# Mutations in a minibinder against an Sce7726 family protein

A binder at this site must cover hydrophobic side chains spread across helices and strands while accommodating the acidic residues that border them. The target was an Sce7726 family protein, and the binder an 85-residue minibinder.

Target sequence: MSINKMLDKDVRLAVKNKVLKDHINDPSTLVIDELGLDYGRNRIDIAVVNGELHGYELKSDSDTLKRLPSQAICYSAVMDKVTLVVGEKHAKEAIEMVPNWWGIKVAVKGKKGGIHLGTFRRNKKNTEINPMEVLKLIWKEEALELLSNYEEVDWKIKKLQKSYLSINNR

Starting binder sequence: DKKLKKRIMLLKLAIKQQPKIKDKEELIEFLSQAMIMTSKIAKKSPENKENLEELKSELKELKDALENGEEVSFDEAFEIVDKIN

Predicted complex (target, then binder):
Amino acid sequence: MSINKMLDKDVRLAVKNKVLKDHINDPSTLVIDELGLDYGRNRIDIAVVNGELHGYELKSDSDTLKRLPSQAICYSAVMDKVTLVVGEKHAKEAIEMVPNWWGIKVAVKGKKGGIHLGTFRRNKKNTEINPMEVLKLIWKEEALELLSNYEEVDWKIKKLQKSYLSINNR
Amino acid sequence: DKKLKKRIMLLKLAIKQQPKIKDKEELIEFLSQAMIMTSKIAKKSPENKENLEELKSELKELKDALENGEEVSFDEAFEIVDKIN
Repeated sequence: MSINKMLDKDVRLAVKNKVLKDHINDPSTLVIDELGLDYGRNRIDIAVVNGELHGYELKSDSDTLKRLPSQAICYSAVMDKVTLVVGEKHAKEAIEMVPNWWGIKVAVKGKKGGIHLGTFRRNKKNTEINPMEVLKLIWKEEALELLSNYEEVDWKIKKLQKSYLSINNR
Repeated sequence: DKKLKKRIMLLKLAIKQQPKIKDKEELIEFLSQAMIMTSKIAKKSPENKENLEELKSELKELKDALENGEEVSFDEAFEIVDKIN
């Protein structure tokens, strides 16, 4: 087993502890894990909301980059800033797959097992954000919540009805 | 509670980003959708209800003015947005 293989959870913890520590402790900032986009078909790993929407996409050494081009289109429609945090093995390829305004941090596992985050490229401001798409995030999430609650309740009612009929027929 | 805070912060962000919308018809549609969402959030947020109703009213005035071919300013909408927590 390679000593250099990073797990997804190791990268996420390093980002939260080393990049987002002040944001997590700031009462005017909301840090959201797994913010759903496009009716849940895409989820950005971490979203930070405070006066802008800053997304963090995490690609550990064990990830594939197959979905990154479509993720880049999806996130770029709504995020003021996006930072790609990518494992050393994927860095060269991933850098070419995302817009130039995305920030890039490279994650490297150190000798003591800790994750070091080096900044390859700083963020620039997204000049092509669409405010309607930001509004749609509210809509899409609310619609998913309503749909999920309806299906759960209906299933529970049908299960109770089957149990009642089974008991009474005995 | 965290889901409501998230929706409020996203609504505020979207409204503050309105200057990026250049097309008049697109801006009118944005205002229509923002009014609907503001109303839904107001029903769930007693703390912000008065300010969200004021915001909805201001968004309606802006939309009506645009439909009548008038020039508009979002300064008042931004002031109301800043009062929402």

All structures were computed, and each mutation's effect was deduced from the predicted interface rather than measured. Each mutant was built on and compared with the incumbent, the best design up to that point. Mutated residues belong to the binder, and the residues they contact belong to the target.

## Arg7 to Lys

Arg7, in the binder's first helix, lay against Ile138 and formed a salt bridge with Glu145. Predicted binding was essentially unchanged, and the incumbent was retained. Lysine kept these contacts and also paired with Glu142, suggesting that either long, basic side chain suited this acidic edge.

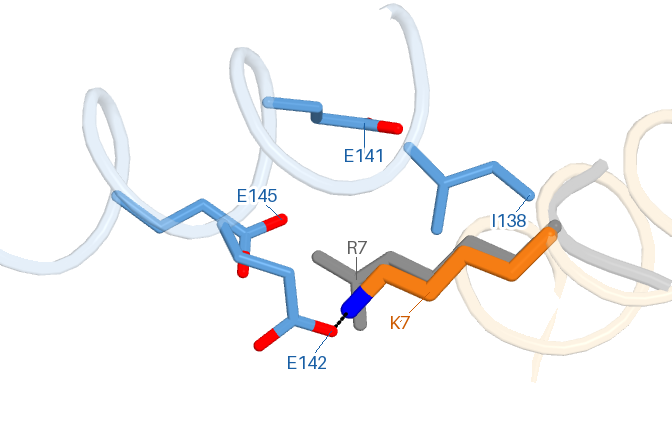
Arg7 to Lys beside target Ile138, Glu141, Glu142 and Glu145, with the old side chain gray, the new one orange and target residues blue. The close-ups each come from a single predicted structure, whose polar contacts are dashed; the text goes by what most predictions agree on, which may be fewer bonds.

## Ala14 to Gly

Ala14, also in the first helix, rested on Val134 and Leu135. The calculation strongly disfavored glycine, and the mutant was dropped. No reliable binding arrangement emerged; losing the methyl group probably removed a close hydrophobic contact and may have weakened the helix.

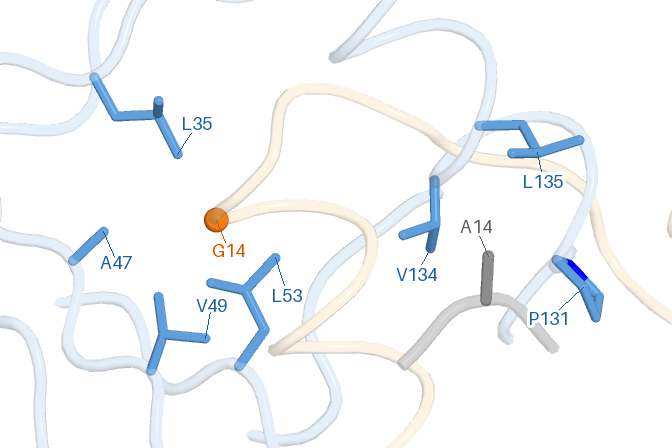
Ala14 to Gly, overlaid on the earlier design's pose, near target Val134 and Leu135.

## Lys6 to Arg and Ala14 to Glu

Lys6 of the first helix contacted Leu30 and Ile32 and paired with Glu141, while Ala14 faced Val134 and Leu135. Predicted binding fell sharply, and neither mutation was kept. The complex could not be placed with confidence. A carboxylate would plausibly suit alanine's hydrophobic surroundings poorly, although arginine may have contributed.

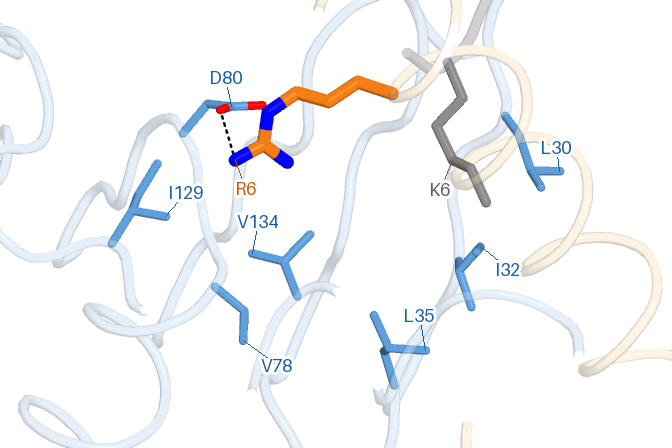
Lys6 to Arg, with target residues including Leu30, Ile32 and Leu35.

## Leu11 to Met and Glu29 to Ser

Leu11, in the first helix, only grazed Leu135 and Ile138; Glu29, in the second, leaned on Met132. The pair was strongly disfavored by the calculation and discarded. The modelled placement was uncertain, and the modest original contacts did not explain so large a loss.

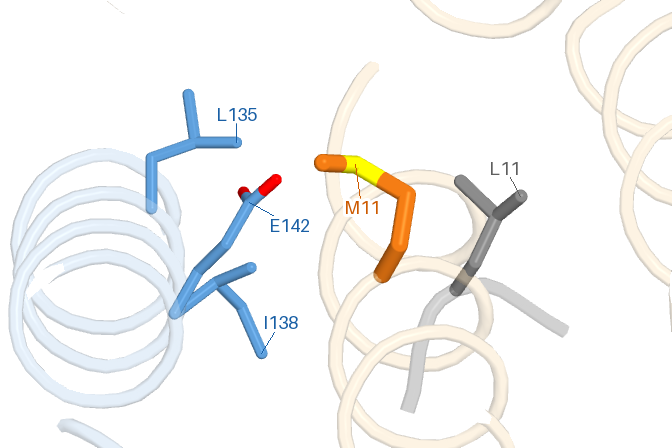
Leu11 to Met near target Leu135, Ile138 and Glu142.

## Leu11 to Phe

Leu11, at the fringe of Leu135 and Ile138, was next replaced alone. Predicted binding was reduced, so leucine stayed. Phenylalanine settled against Leu135, and binder Arg7 and Glu26 gained contacts, but binder Lys5 lost its hydrogen bond to the Pro27 backbone. The ring may have shifted how the helices sat.

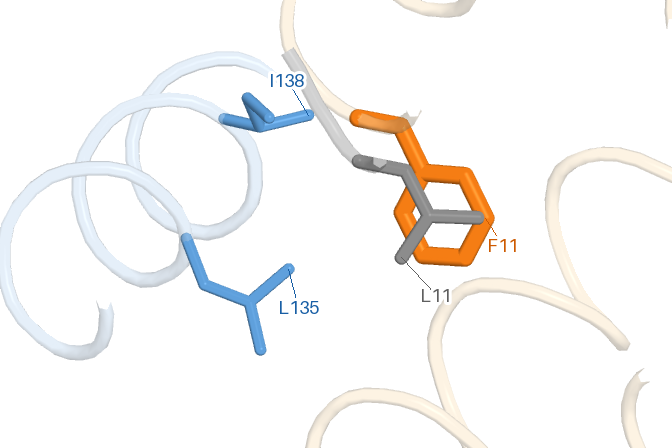
Leu11 to Phe beside target Leu135 and Ile138.

## Met9 to Ile

Met9 reached from the first helix to the strand residues Leu30 and Val49. The calculation disfavored isoleucine, which was not adopted. Only the Val49 contact survived, suggesting that the shorter, β-branched side chain lacked reach.

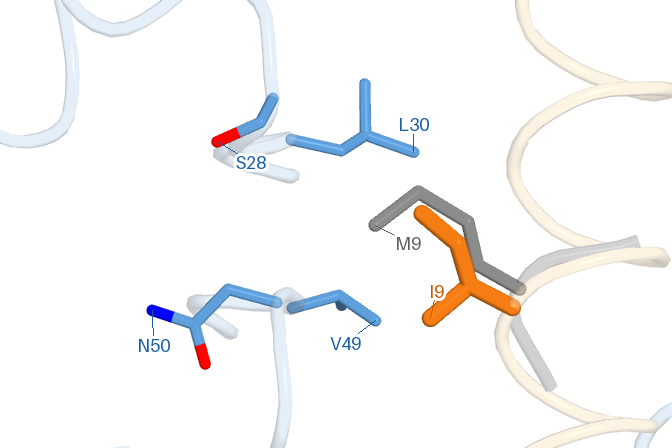
Met9 to Ile near target Ser28, Leu30, Val49 and Asn50.

## Ile36 to Leu

Ile36, in the second helix, had no persistent contact with the target. The mutation left predicted binding about the same, and the incumbent stood. Leucine made no lasting contact either, consistent with a peripheral position.

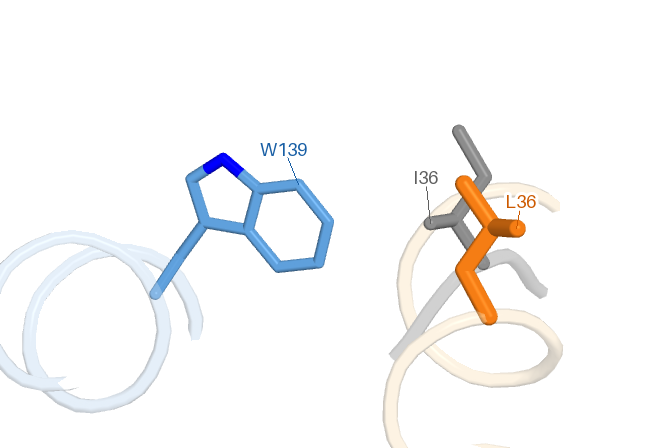
Ile36 to Leu near target Trp139.

## Lys2 to Arg

Lys2, at the start of the first helix, only brushed Leu30. Predicted binding improved, and this mutant became the incumbent. Arginine hydrogen-bonded to the backbone of Val31, probably because its longer reach and guanidinium group suited the exposed strand. The gain came despite lost contacts between binder Lys20 and Pro131 and between binder Lys44 and Glu142.

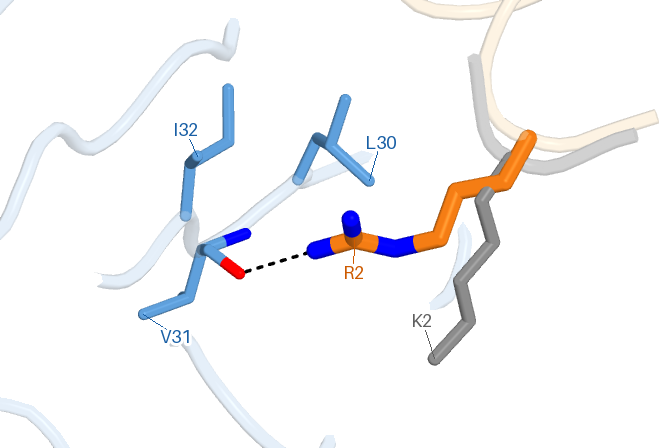
Lys2 to Arg beside target Leu30, Val31 and Ile32.

## Leu10 to Phe and Leu13 to Lys

Midway along the first helix, Leu10 contacted Leu137 and Ile138, and Leu13 met Gly51, Glu52 and Leu53. Predicted binding was greatly reduced, and the pair was rejected. Phe10 additionally reached Leu53, while Lys13 lay against Leu53 and Val134 and paired with Asp80. That salt bridge may not have repaid the cost of placing a charge among hydrophobic residues, although the mutations were not separated.

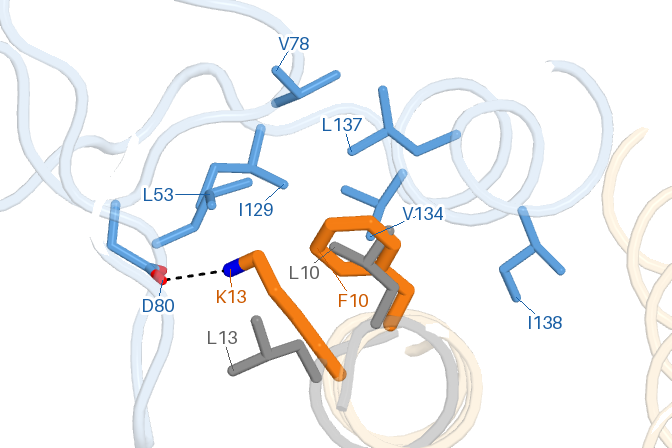
Leu13 to Lys and Leu10 to Phe among target Leu53, Asp80, Val134, Leu137 and Ile138.

## Gln33 to Glu and Met37 to Leu

In the second helix, Gln33 touched Met132, and Met37 covered Leu135, Ile138 and Trp139. The calculation showed no clear preference, leaving the incumbent in place. Leucine reproduced methionine's contacts, and glutamate kept Met132 while adding a hydrogen bond to Trp139. The hydrophobic packing was apparently preserved, and the extra bond brought no evident net gain.

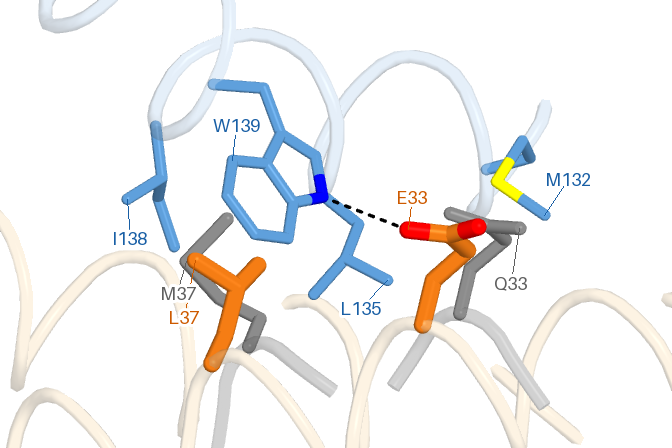
Met37 to Leu and Gln33 to Glu beside target Met132, Leu135, Ile138 and Trp139.

## Arg7 to Lys, Leu10 to Phe and Met37 to Leu

Arg7 contacted Ile138 and Glu145, Leu10 lay on Leu137 and Ile138, and Met37 covered Leu135, Ile138 and Trp139. The combination was favored by the calculation and became the incumbent. Lys7 added Glu141 and Glu142 to its partners, Phe10 extended to Val49, and Leu37 kept methionine's contacts. Binder Leu11 also closed on Ile138 and binder Gln33 hydrogen-bonded to Trp139, while binder Lys3 lost a salt bridge with Glu145. Fuller hydrophobic packing and broader charge pairing may both have helped, but no mutation could be credited alone.

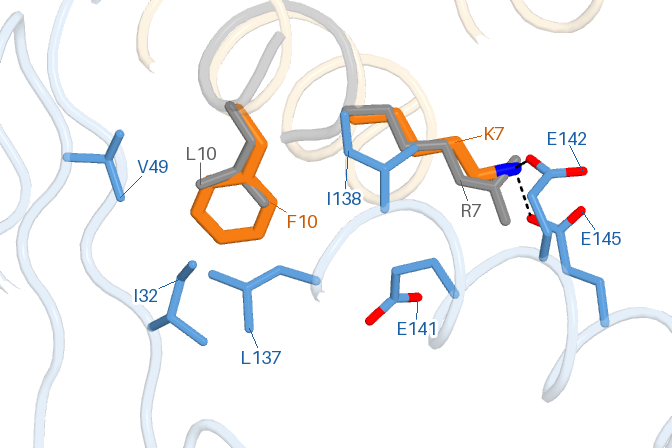
Leu10 to Phe and Arg7 to Lys with target Val49, Leu137, Ile138, Glu141, Glu142 and Glu145.

## Met9 to Phe and Gln17 to Asn

Met9 contacted Leu30 and Val49; Gln17, late in the first helix, lay against Ile129 and Pro131 and hydrogen-bonded to Asp80. Predicted binding improved, and both mutations were carried forward. Phe9 left Leu30 and spread across Val49, Gly51, Glu52 and Leu53, while Asn17 kept its packing but lost the hydrogen bond. Binder Lys5, Lys6 and Phe10 also gave up contacts. The ring's broad coverage may have outweighed these losses, though its effect was not isolated.

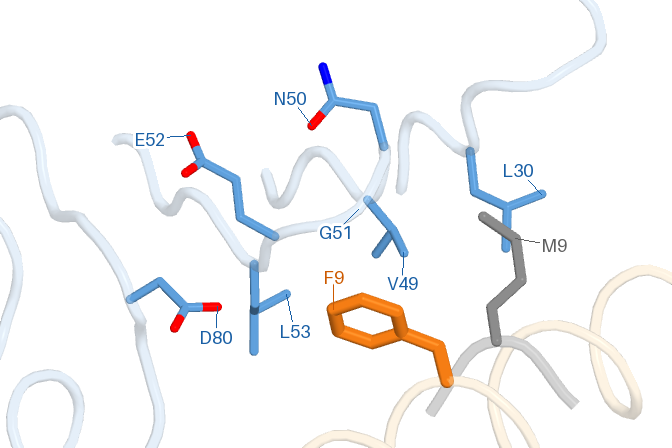
Met9 to Phe with target Leu30, Val49, Gly51, Glu52 and Leu53.

## Arg2 to Phe and Lys6 to Met

Arg2 touched Leu30 and bonded to the Val31 backbone, while Lys6 lay along Ile32 and paired with Glu141. These mutations reduced predicted binding and were set aside. Phe2 met Leu30 and Ile32, and Met6 met Ile32 and Val49, but both polar interactions vanished and binder Phe10, Leu11 and Leu13 lost contacts. Hydrophobic contact at this rim apparently did not compensate.

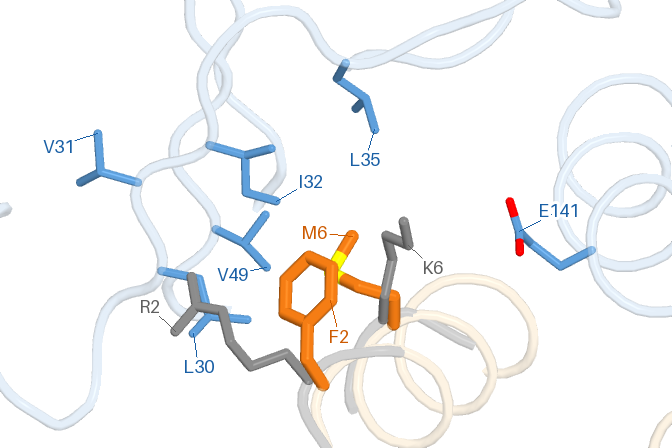
Lys6 to Met and Arg2 to Phe with target Leu30, Val31, Ile32, Val49 and Glu141.

## Leu11 to Ala

In the incumbent, Leu11 rested against Ile138. Alanine was strongly disfavored by the calculation and was not retained. No dependable complex was obtained. Since every mutant altering this position fared worse, leucine's particular shape may have supported the binder's own fold as well as the interface.

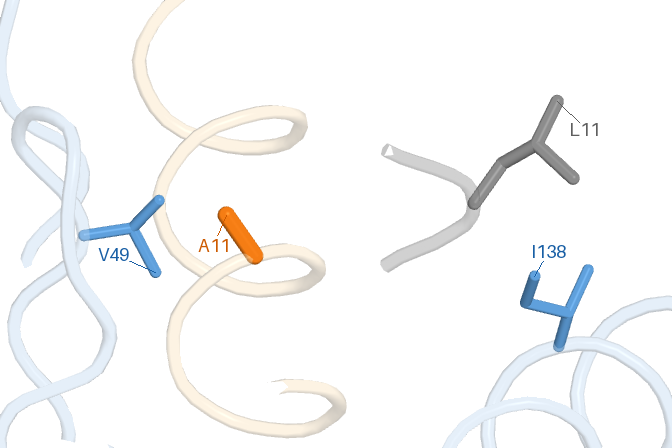
Leu11 to Ala, overlaid on the earlier design's pose, near target Val49 and Ile138.

## Phe10 to Leu, Leu13 to Val and Phe30 to Ala

Phe10 contacted Leu35, Leu53, Leu137 and Ile138, and Leu13 met Leu53 and Val134. Phe30, in the second helix, covered Pro131, Met132 and Leu135. Predicted binding dropped steeply, and the incumbent remained. The mutant's position was poorly defined, plausibly because shrinking all three side chains left the hydrophobic center underfilled.

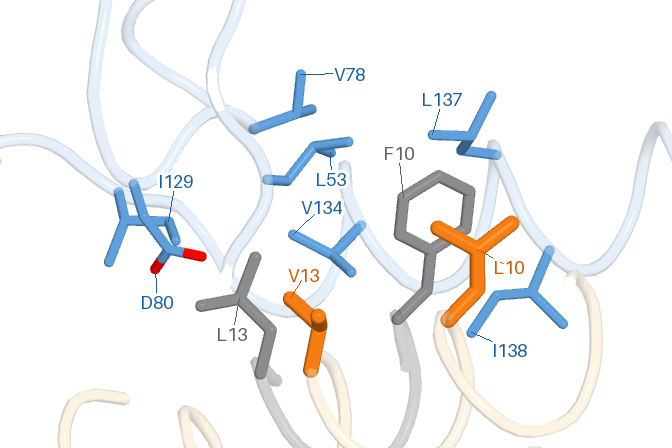
Phe10 to Leu and Leu13 to Val among target Leu53, Val134, Leu137 and Ile138.

## Lys5 to Leu, Lys7 to Gly and Lys40 to His

In the first helix, Lys5 touched Leu30, and Lys7 lay against Ile138 and Glu141 while pairing with Glu142 and Glu145. Lys40, in the second, contacted Glu142. The calculation strongly disfavored the set, which was discarded. Leu5 kept Leu30, but Gly7 and His40 only skimmed Ile138 and Glu142, respectively. Lost positive charge and a more flexible helix were both plausible causes.

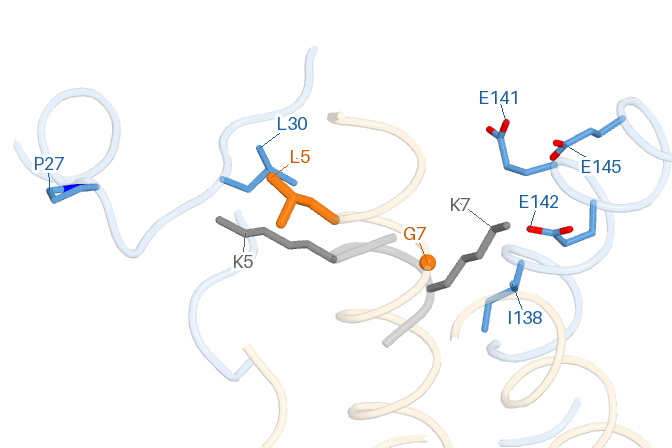
Lys7 to Gly and Lys5 to Leu with target Leu30, Ile138, Glu141, Glu142 and Glu145.

## Leu37 to Val, Lys40 to Glu and Lys44 to Arg

Along the second helix, Leu37 covered Leu135, Ile138 and Trp139, Lys40 touched Glu142, and Lys44 paired with Glu142 and Glu145. Predicted binding was reduced, and the mutant was not adopted. Val37 no longer reached Leu135, Glu40 made no lasting contact, and Arg44 paired only with Glu142. Thinner packing and repulsion from the target's glutamates may both have contributed.

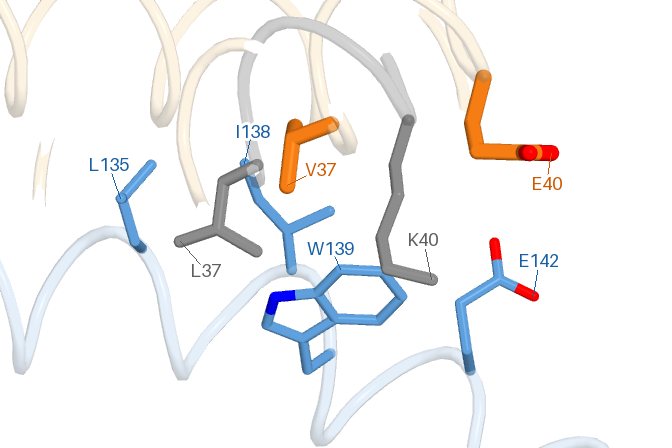
Leu37 to Val and Lys40 to Glu beside target Leu135, Ile138, Trp139 and Glu142.

## The final design and the target's preferences

The best design carried Lys2 to Arg, Arg7 to Lys, Met9 to Phe, Leu10 to Phe, Gln17 to Asn and Met37 to Leu. Its interface was confidently modelled, and its predicted binding was greatly improved over the start.

Final binder sequence: DRKLKKKIFFLKLAIKNQPKIKDKEELIEFLSQAMILTSKIAKKSPENKENLEELKSELKELKDALENGEEVSFDEAFEIVDKIN

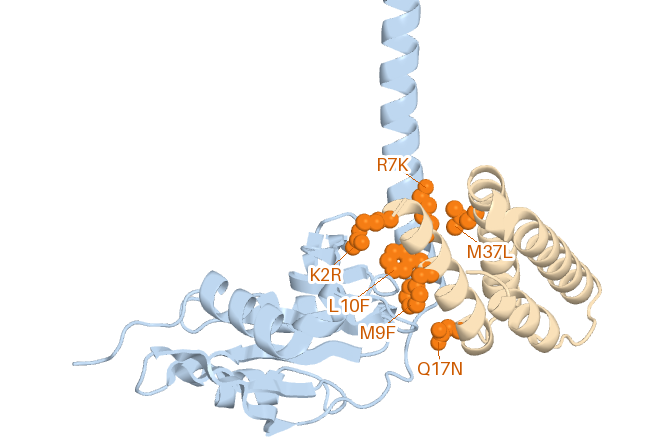
The final complex, with the target pale blue, the binder pale orange and side chains that differ from the start as orange spheres.

The predictions favored a well-filled hydrophobic center. Binder Phe9, Phe10 and Leu13 covered the target surface around Val49, Leu53, Leu137 and Ile138, while binder Phe30 and Leu37 covered the helix from Pro131 to Trp139. Position 14 favored a small, nonpolar alanine, position 11 favored leucine, and position 37 accepted leucine or methionine.

At the rim, the predictions favored long, basic side chains: arginine at binder position 2 for the target's Val31 backbone, and lysines at 6, 7, 40 and 44 facing its Glu141, Glu142 and Glu145, with arginine also tolerated at 7. Although often tested only in combination, the changes to avoid appeared to be glycine in the first helix, charge at 13 or 14, smaller or β-branched residues in the hydrophobic center, and loss or reversal of positive charge along the acidic edge.